User: A tryptophan on a strand stands out at this site on the target, a bacterial RelE/ParE family toxin. The binder is an antibody Fv.

Target: MDILNSVEKKLDILNSVEKLDDLKSPPGNRLEALKGNLKGFHSIRINNQWRIIFQWQNGNVSKVQIIDYHD

Starting Fv: VH: QVQLQQSGAELMNPGASVKISCKSTGYTNLLYYIEWVKQRPGHGLEWMGEILINKWLANHNEKFKGKAIFTADASSNTAYMELSSLTSEDSAVYYCARTDFRESSNDNYWGQGTLVTVSA VL: DVLMTQTPLSLPVSLGDQASISCRSSQTLLDSDGNNLLEWYLQKPGQSPKLLIYKASNRLSGVPDRVSGSGSGTDFTLKISRVEAEDLGVYYCFQVLKYPYTFGGGTKLEIK

How do they meet?

Expert: Every structure and binding effect here is computed, not measured. Numbering is sequential along each chain; binder residues are marked heavy or light, and the others are the target's. The heavy chain meets helical Leu11 and the Lys63 to Ile66 stretch, both chains reach Asn37 in a loop, and the light chain extends to Gln57. This design is the current lead.

User: Heavy Thr99 in CDR-H3 grazes Gln65, and light Lys55 in CDR-L2 hydrogen-bonds to Asn37's backbone. What does heavy T99K + light K55N do to affinity?

Expert: It sharply reduces predicted affinity, and no reliable pose emerges. The shorter asparagine may not reach the loop, or the new lysine may crowd the interface.

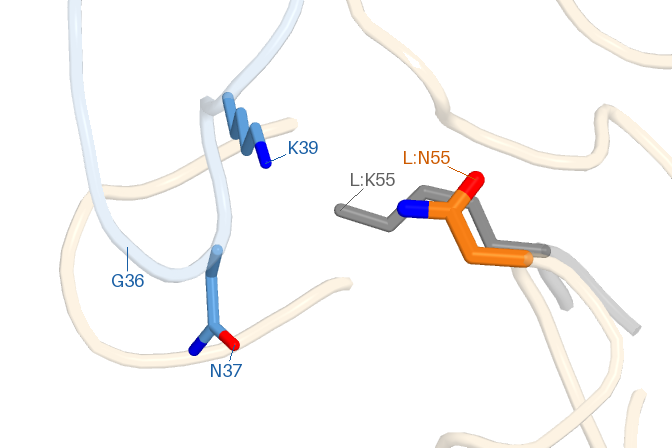
Light K55N near Gly36, Asn37 and Lys39, with the old side chain gray, the new orange and target residues blue. Here and below, any dashes link polar atoms that lie close in one sampled model; the text goes by what most predictions agree on, which may be fewer bonds.

User: Heavy Leu52 in CDR-H2 rests on Leu11, and heavy Arg102 in CDR-H3 makes a backbone hydrogen bond to Asn37. Is heavy L52A + R102G worse than the current lead?

Expert: Yes, far worse in the predictions, with uncertain placement. Alanine offers less packing surface, and glycine may loosen the loop.

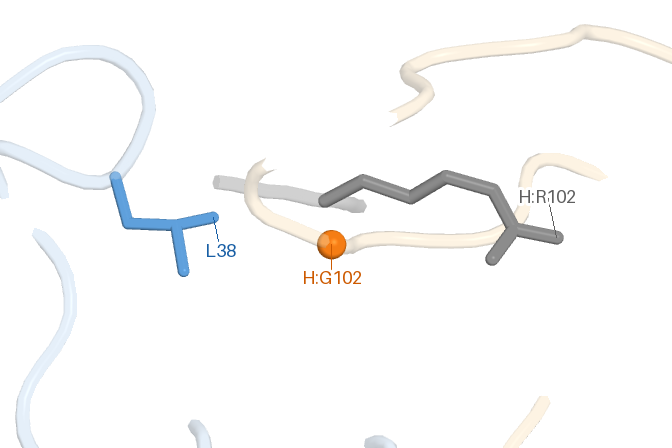
Heavy R102G near Leu38, overlaid on the earlier pose.

User: Heavy Asn29 in CDR-H1 brushes Gln65 and Ile66. Heavy Phe101 in CDR-H3 packs against Phe41, Lys63 and Gln65, with a backbone hydrogen bond to Gln65. Predict the consequence of heavy N29Q + F101W.

Expert: Probably much weaker engagement, with no settled pose. Tryptophan may be too bulky, though the glutamine could contribute.

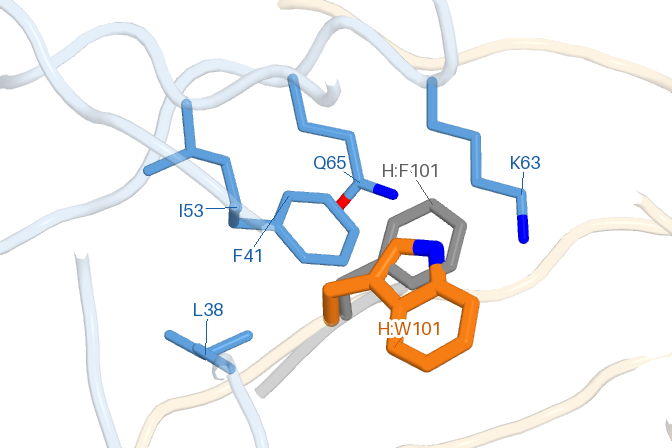
Heavy F101W among Phe41, Lys63 and Gln65.

User: Light Tyr101 in CDR-L3 hydrogen-bonds to Lys63. Does heavy R102V + light Y101Q, also replacing the arginine at Asn37, give better affinity?

Expert: No, predicted affinity is far poorer and the pose doubtful. Branched valine may distort the loop, and glutamine cannot mimic a rigid ring.

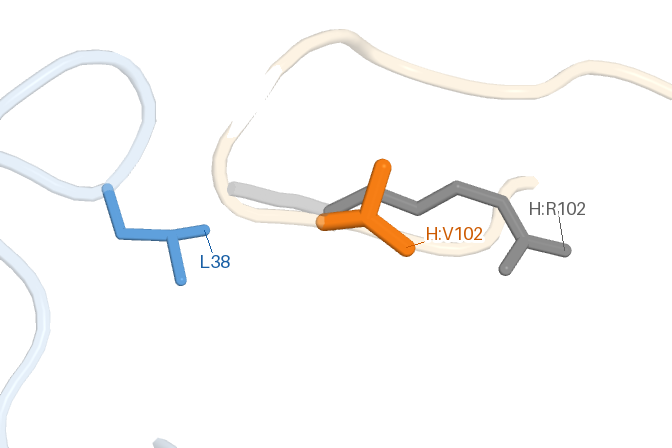
Heavy R102V near Leu38.

User: Heavy Asp100 skims Gln65, next to heavy Phe101. Does heavy D100G + F101I improve binding?

Expert: No, modelled binding is much worse, without a dependable pose. Isoleucine lacks a flat face for Phe41, and glycine may make CDR-H3 floppier.

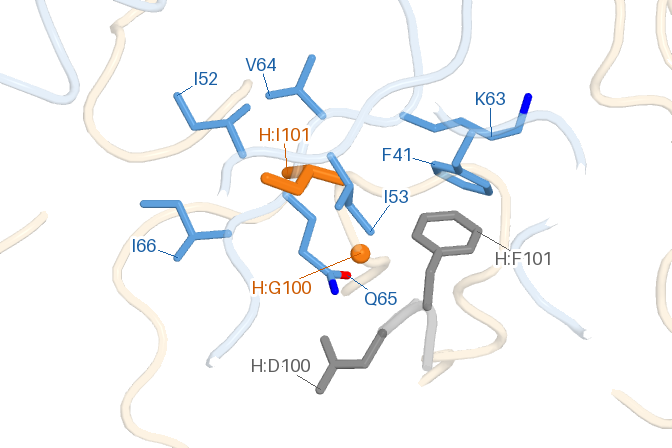
Heavy D100G + F101I near Phe41 and Gln65, overlaid on the earlier pose.

User: Heavy Ser105 in CDR-H3 just reaches Asn37. Say whether heavy F101L + S105D, again replacing the ring at Phe41, hurts or helps.

Expert: It is predicted to hurt badly, leaving the placement unresolved. Leucine keeps the hydrophobicity but perhaps not the fit, and the added charge may also cost something.

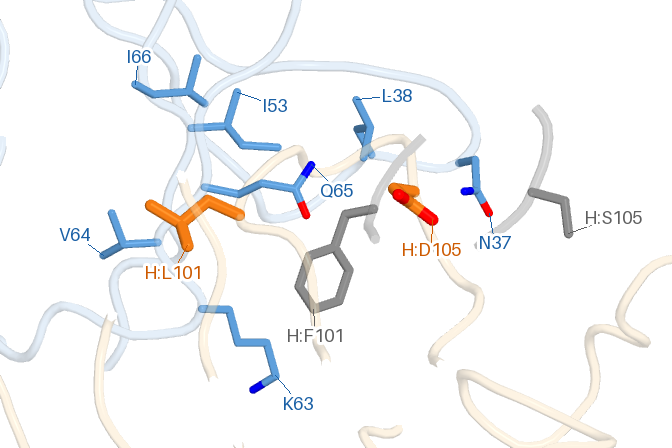
Heavy F101L + S105D near Asn37 and Gln65, overlaid on the earlier pose.

User: Light Val96 in CDR-L3 lies against Lys63 and makes a backbone hydrogen bond to it, opposite heavy Phe101's contact with that lysine. What does heavy F101A + light V96T do?

Expert: Expected affinity drops steeply, with no trustworthy pose. Both substitutions plausibly remove nonpolar surface around Lys63's long side chain.

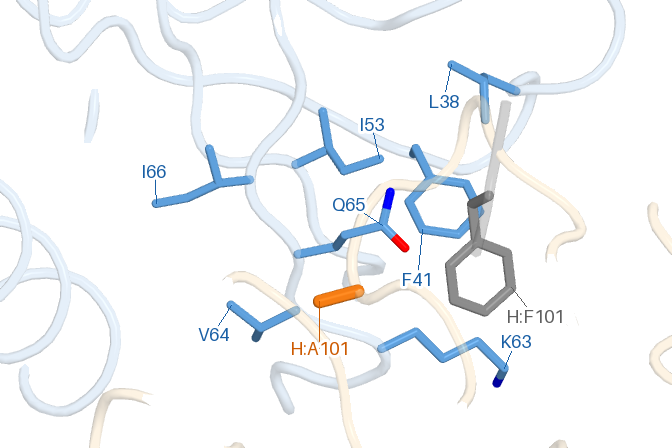
Heavy F101A near Phe41 and Lys63, overlaid on the earlier pose.

User: Is heavy D100S + F101L, changing both neighbours at Gln65, worse than the current lead?

Expert: Yes, computed binding is far worse and the pose unclear. Serine may support the loop less well, or the missing ring may be responsible.

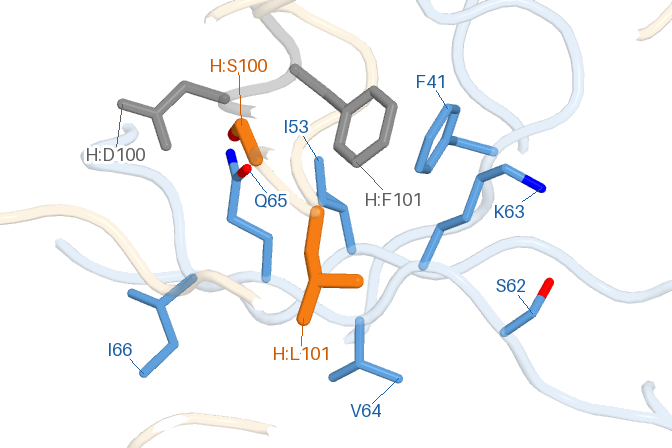
Heavy D100S + F101L near Phe41 and Gln65, overlaid on the earlier pose.

User: Heavy Tyr33 in CDR-H1 leans on Lys63 and Val64. Predict the effect of heavy Y33F + F101I, which also changes Phe41's partner.

Expert: Probably much weaker engagement, without a convincing pose. Losing the phenylalanine ring is the likelier cause, but the tyrosine hydroxyl is not tested alone.

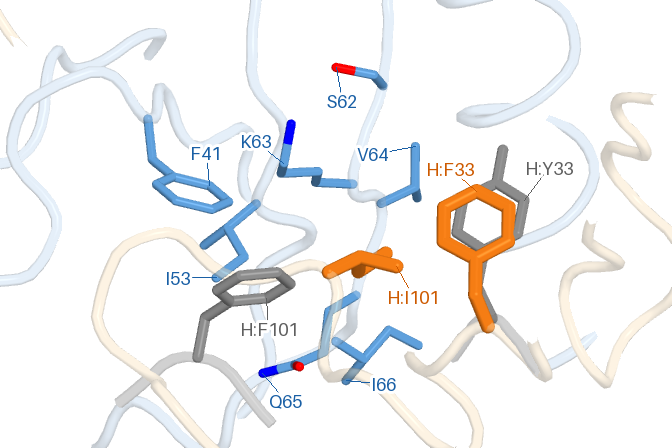
Heavy Y33F + F101I near Phe41, Lys63 and Val64, overlaid on the earlier pose.

User: Light Tyr54, in the framework, packs against and hydrogen-bonds to Asn37, while light Tyr101 bonds to Lys63. Does light Y54M + Y101F give better affinity?

Expert: No, predicted affinity is poorer. Neither new residue keeps a consistent contact, although light Lys55 gains a hydrogen bond to Lys39's backbone. The two lost hydroxyls probably matter.

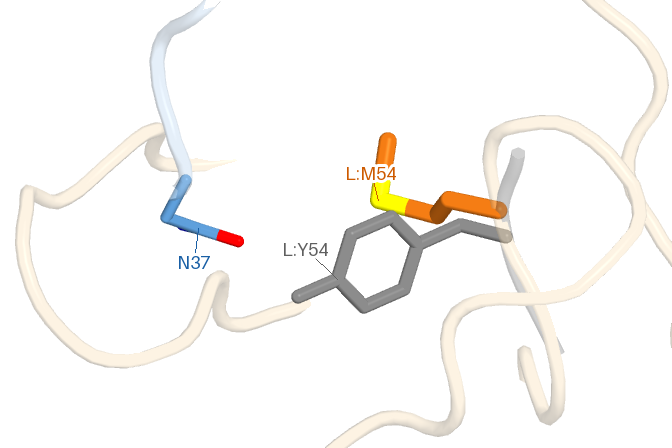
Light Y54M beside Asn37.

User: Does heavy D100S + light Y54K, altering contacts with Gln65 and Asn37 respectively, improve binding?

Expert: No, it is predicted to bind far worse, in no well-defined orientation. Lysine can donate hydrogen bonds but presumably cannot replace the ring's packing, and the serine may share the blame.

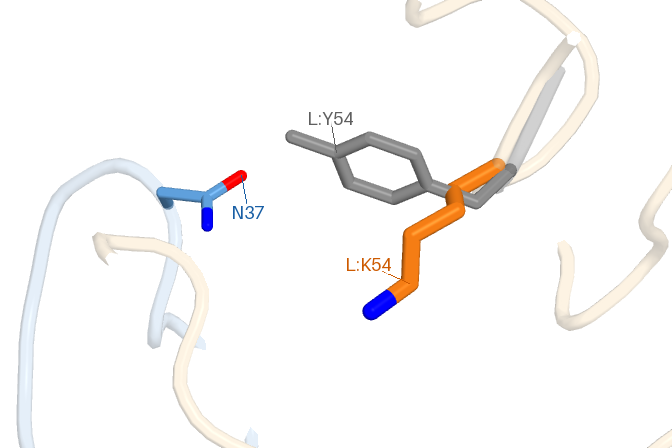
Light Y54K beside Asn37, overlaid on the earlier pose.

User: Heavy Lys55 in CDR-H2 touches Leu11 and forms a salt bridge with Asp12. Does heavy K55L + F101L, also swapping the ring at Phe41, hurt or help?

Expert: It hurts greatly in the model, and the pose is unreliable. Leucine can supply neither the charge nor the aromatic face, and either loss could explain that.

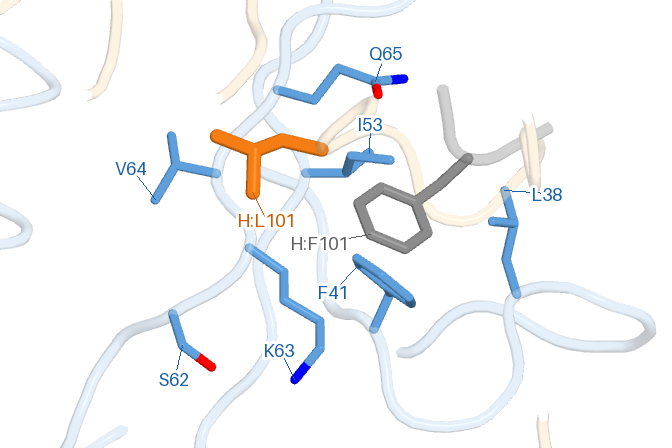
Heavy F101L near Phe41, Lys63 and Gln65, overlaid on the earlier pose.

User: Heavy Leu30 in CDR-H1 contacts Ile3, and heavy Leu52 contacts Leu11. What does heavy L30I + L52Y do to affinity?

Expert: It raises predicted affinity, and this variant becomes the current lead. Heavy Ile30 packs against Ile3, Trp50 and Ile66. Heavy Tyr52 rests on Val64 and hydrogen-bonds to the backbone of Lys63 and Val64. Heavy Trp56 gains Asn15 and Val64, and heavy Thr99 adds a backbone bond to Gln65, while heavy Tyr33 loses Val64. Broader packing and satisfied backbone groups probably help, though neither substitution can take sole credit.

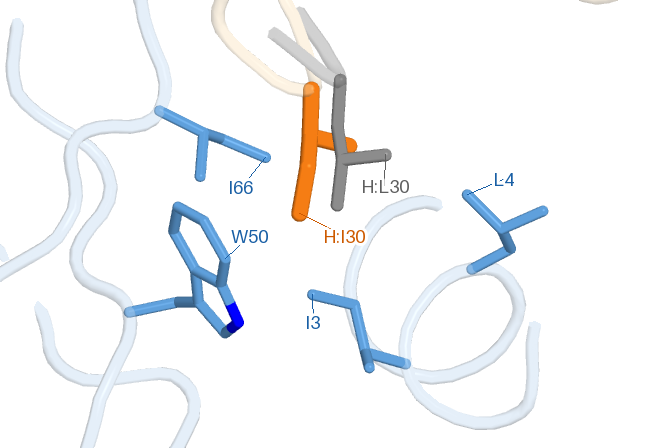
Heavy L30I among Ile3, Trp50 and Ile66.

User: Heavy Tyr32 in CDR-H1 grazes Val64 and Gln65, and light Tyr101 now only brushes Ser62 and Lys63. Is heavy Y32W + light Y101Q worse than the current lead?

Expert: Yes, far worse by prediction, with no clear pose. Such faint contacts do not explain it; these rings may support the binder's own loops.

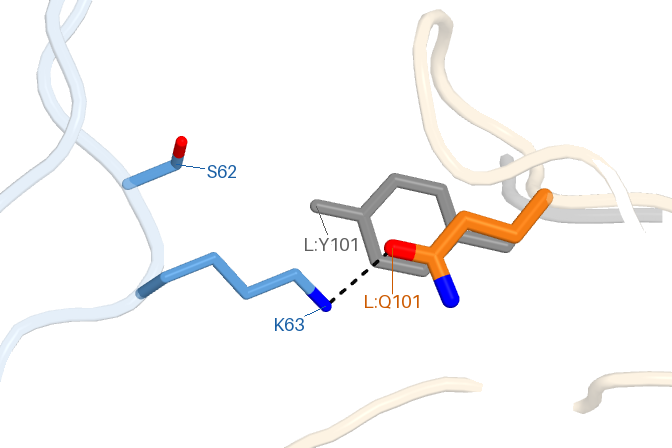
Light Y101Q near Ser62 and Lys63.

User: Heavy Glu103 skims Asn37 and Leu38, and heavy Phe101 retains its contacts. Predict the consequence of heavy F101Y + E103T.

Expert: Probably far weaker engagement, with uncertain placement. Even an added hydroxyl may not fit near Phe41, although the threonine could instead disturb the loop.

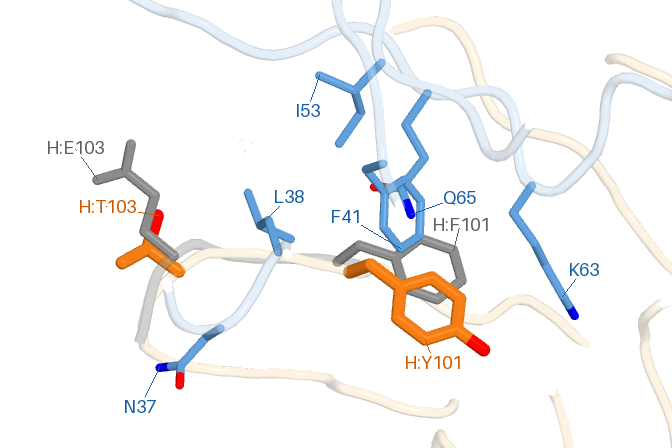
Heavy F101Y + E103T near Asn37, Leu38 and Phe41.

User: Heavy Tyr52 bonds to the Lys63 and Val64 backbone, and heavy Asp100 now hydrogen-bonds to Gln65. Does heavy Y52D + D100S give better affinity?

Expert: No, expected affinity is much poorer and the pose indeterminate. Both shorter side chains may fall short of their partners, and aspartate suits Val64's nonpolar surface poorly.

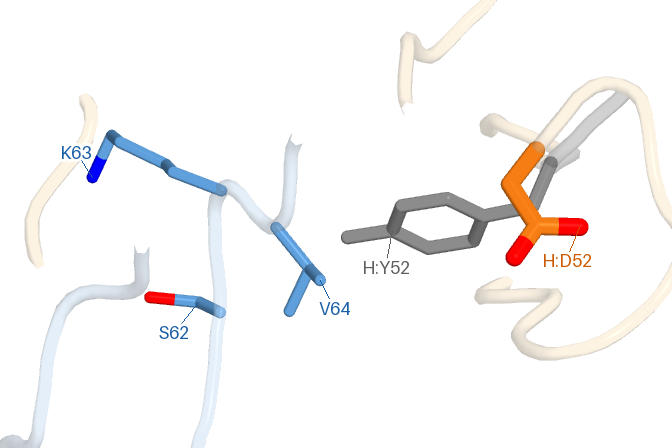
Heavy Y52D near Lys63 and Val64, overlaid on the earlier pose.

User: Heavy Leu31 in CDR-H1 packs against Leu11 and Ile66, pairing backbones with Ile66, while heavy Ser105 grazes Asn37. Does heavy L31I + S105I improve binding?

Expert: No, predicted binding is worse. Heavy Ile31 touches Val7, Leu11, Val64 and Ile66 but loses the backbone pairing, and heavy Ile30 leaves Trp50. Heavy Ile105 still only grazes Asn37. New hydrogen bonds, from heavy Asn29 to Ile66 and heavy Ser104 to Asn37, apparently do not compensate.

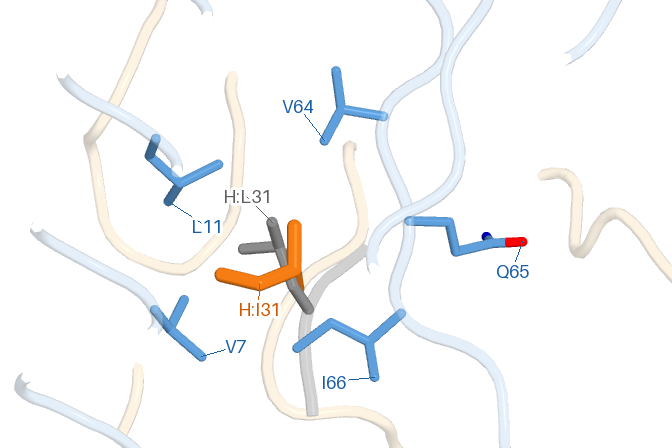
Heavy L31I among Val7, Leu11, Val64 and Ile66.

User: Heavy Asn29 brushes Gln65 and Ile66, and light Asp33 in CDR-L1 rests on Gly40. Does heavy N29V + light D33P hurt or help?

Expert: It is predicted to help, making this variant the current lead. Heavy Val29 lightly touches Gln65, Ile66 and Ile67. Light Pro33 packs against Lys39 and makes a backbone hydrogen bond to it, while light Lys55 loses its bond there. Heavy Ile30 gains backbone pairing with Ile66, and light Leu97 contacts Gln57. Valine may encourage a strand-like shape and proline may stiffen its loop, but their effects are not separated.

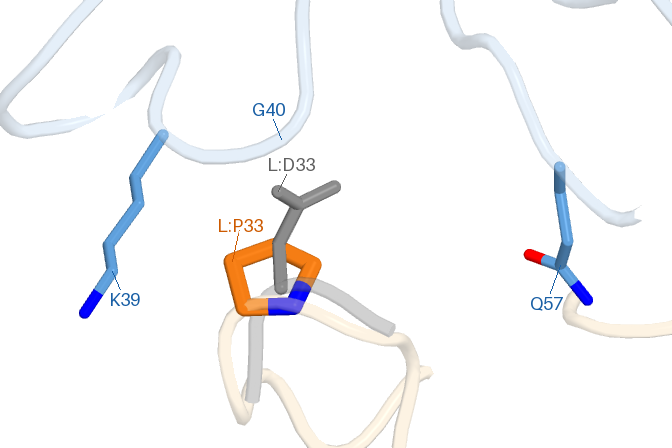
Light D33P near Lys39, Gly40 and Gln57.

User: Which design is best overall?

Expert: The one carrying heavy N29V + L30I + L52Y and light D33P. Its predicted binding is far better than the starting design's, with moderate confidence in the interface.

Final Fv: VH: QVQLQQSGAELMNPGASVKISCKSTGYTVILYYIEWVKQRPGHGLEWMGEIYINKWLANHNEKFKGKAIFTADASSNTAYMELSSLTSEDSAVYYCARTDFRESSNDNYWGQGTLVTVSA VL: DVLMTQTPLSLPVSLGDQASISCRSSQTLLDSPGNNLLEWYLQKPGQSPKLLIYKASNRLSGVPDRVSGSGSGTDFTLKISRVEAEDLGVYYCFQVLKYPYTFGGGTKLEIK

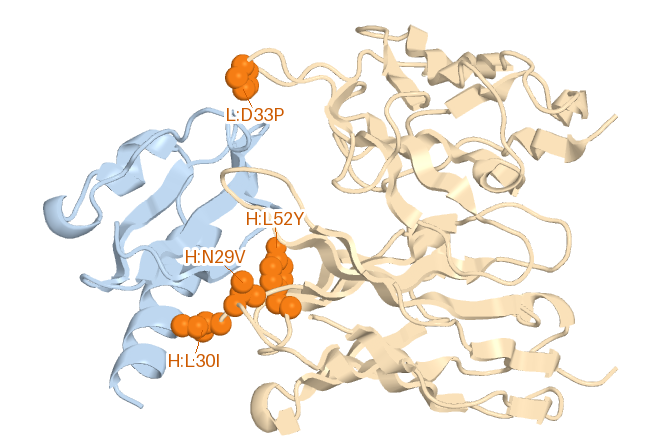
The whole complex, with the target pale blue, the binder pale orange and substituted side chains as orange spheres.

User: What does this target want from a binder?

Expert: The predictions favor backbone pairing with Ile66, flanked by aliphatic packing from heavy Ile30 and Leu31 against Trp50, Ile66 and Leu11. Val64 suits the aromatic heavy Tyr52 and Trp56, with the tyrosine also bonding to the target's backbone. Asn37 suits the ring and hydroxyl of light Tyr54, Gln65 takes a hydrogen bond from heavy Asp100, and Lys39 accommodates light Pro33.

They also favor keeping heavy Phe101 against Phe41, Lys63 and Gln65: every variant replacing it fares far worse, though each carries a second substitution. With the same caveat, they argue against small residues at heavy 52, replacing heavy Asp100, Arg102 or light Tyr101, and trading backbone hydrogen bonds for extra side-chain contacts.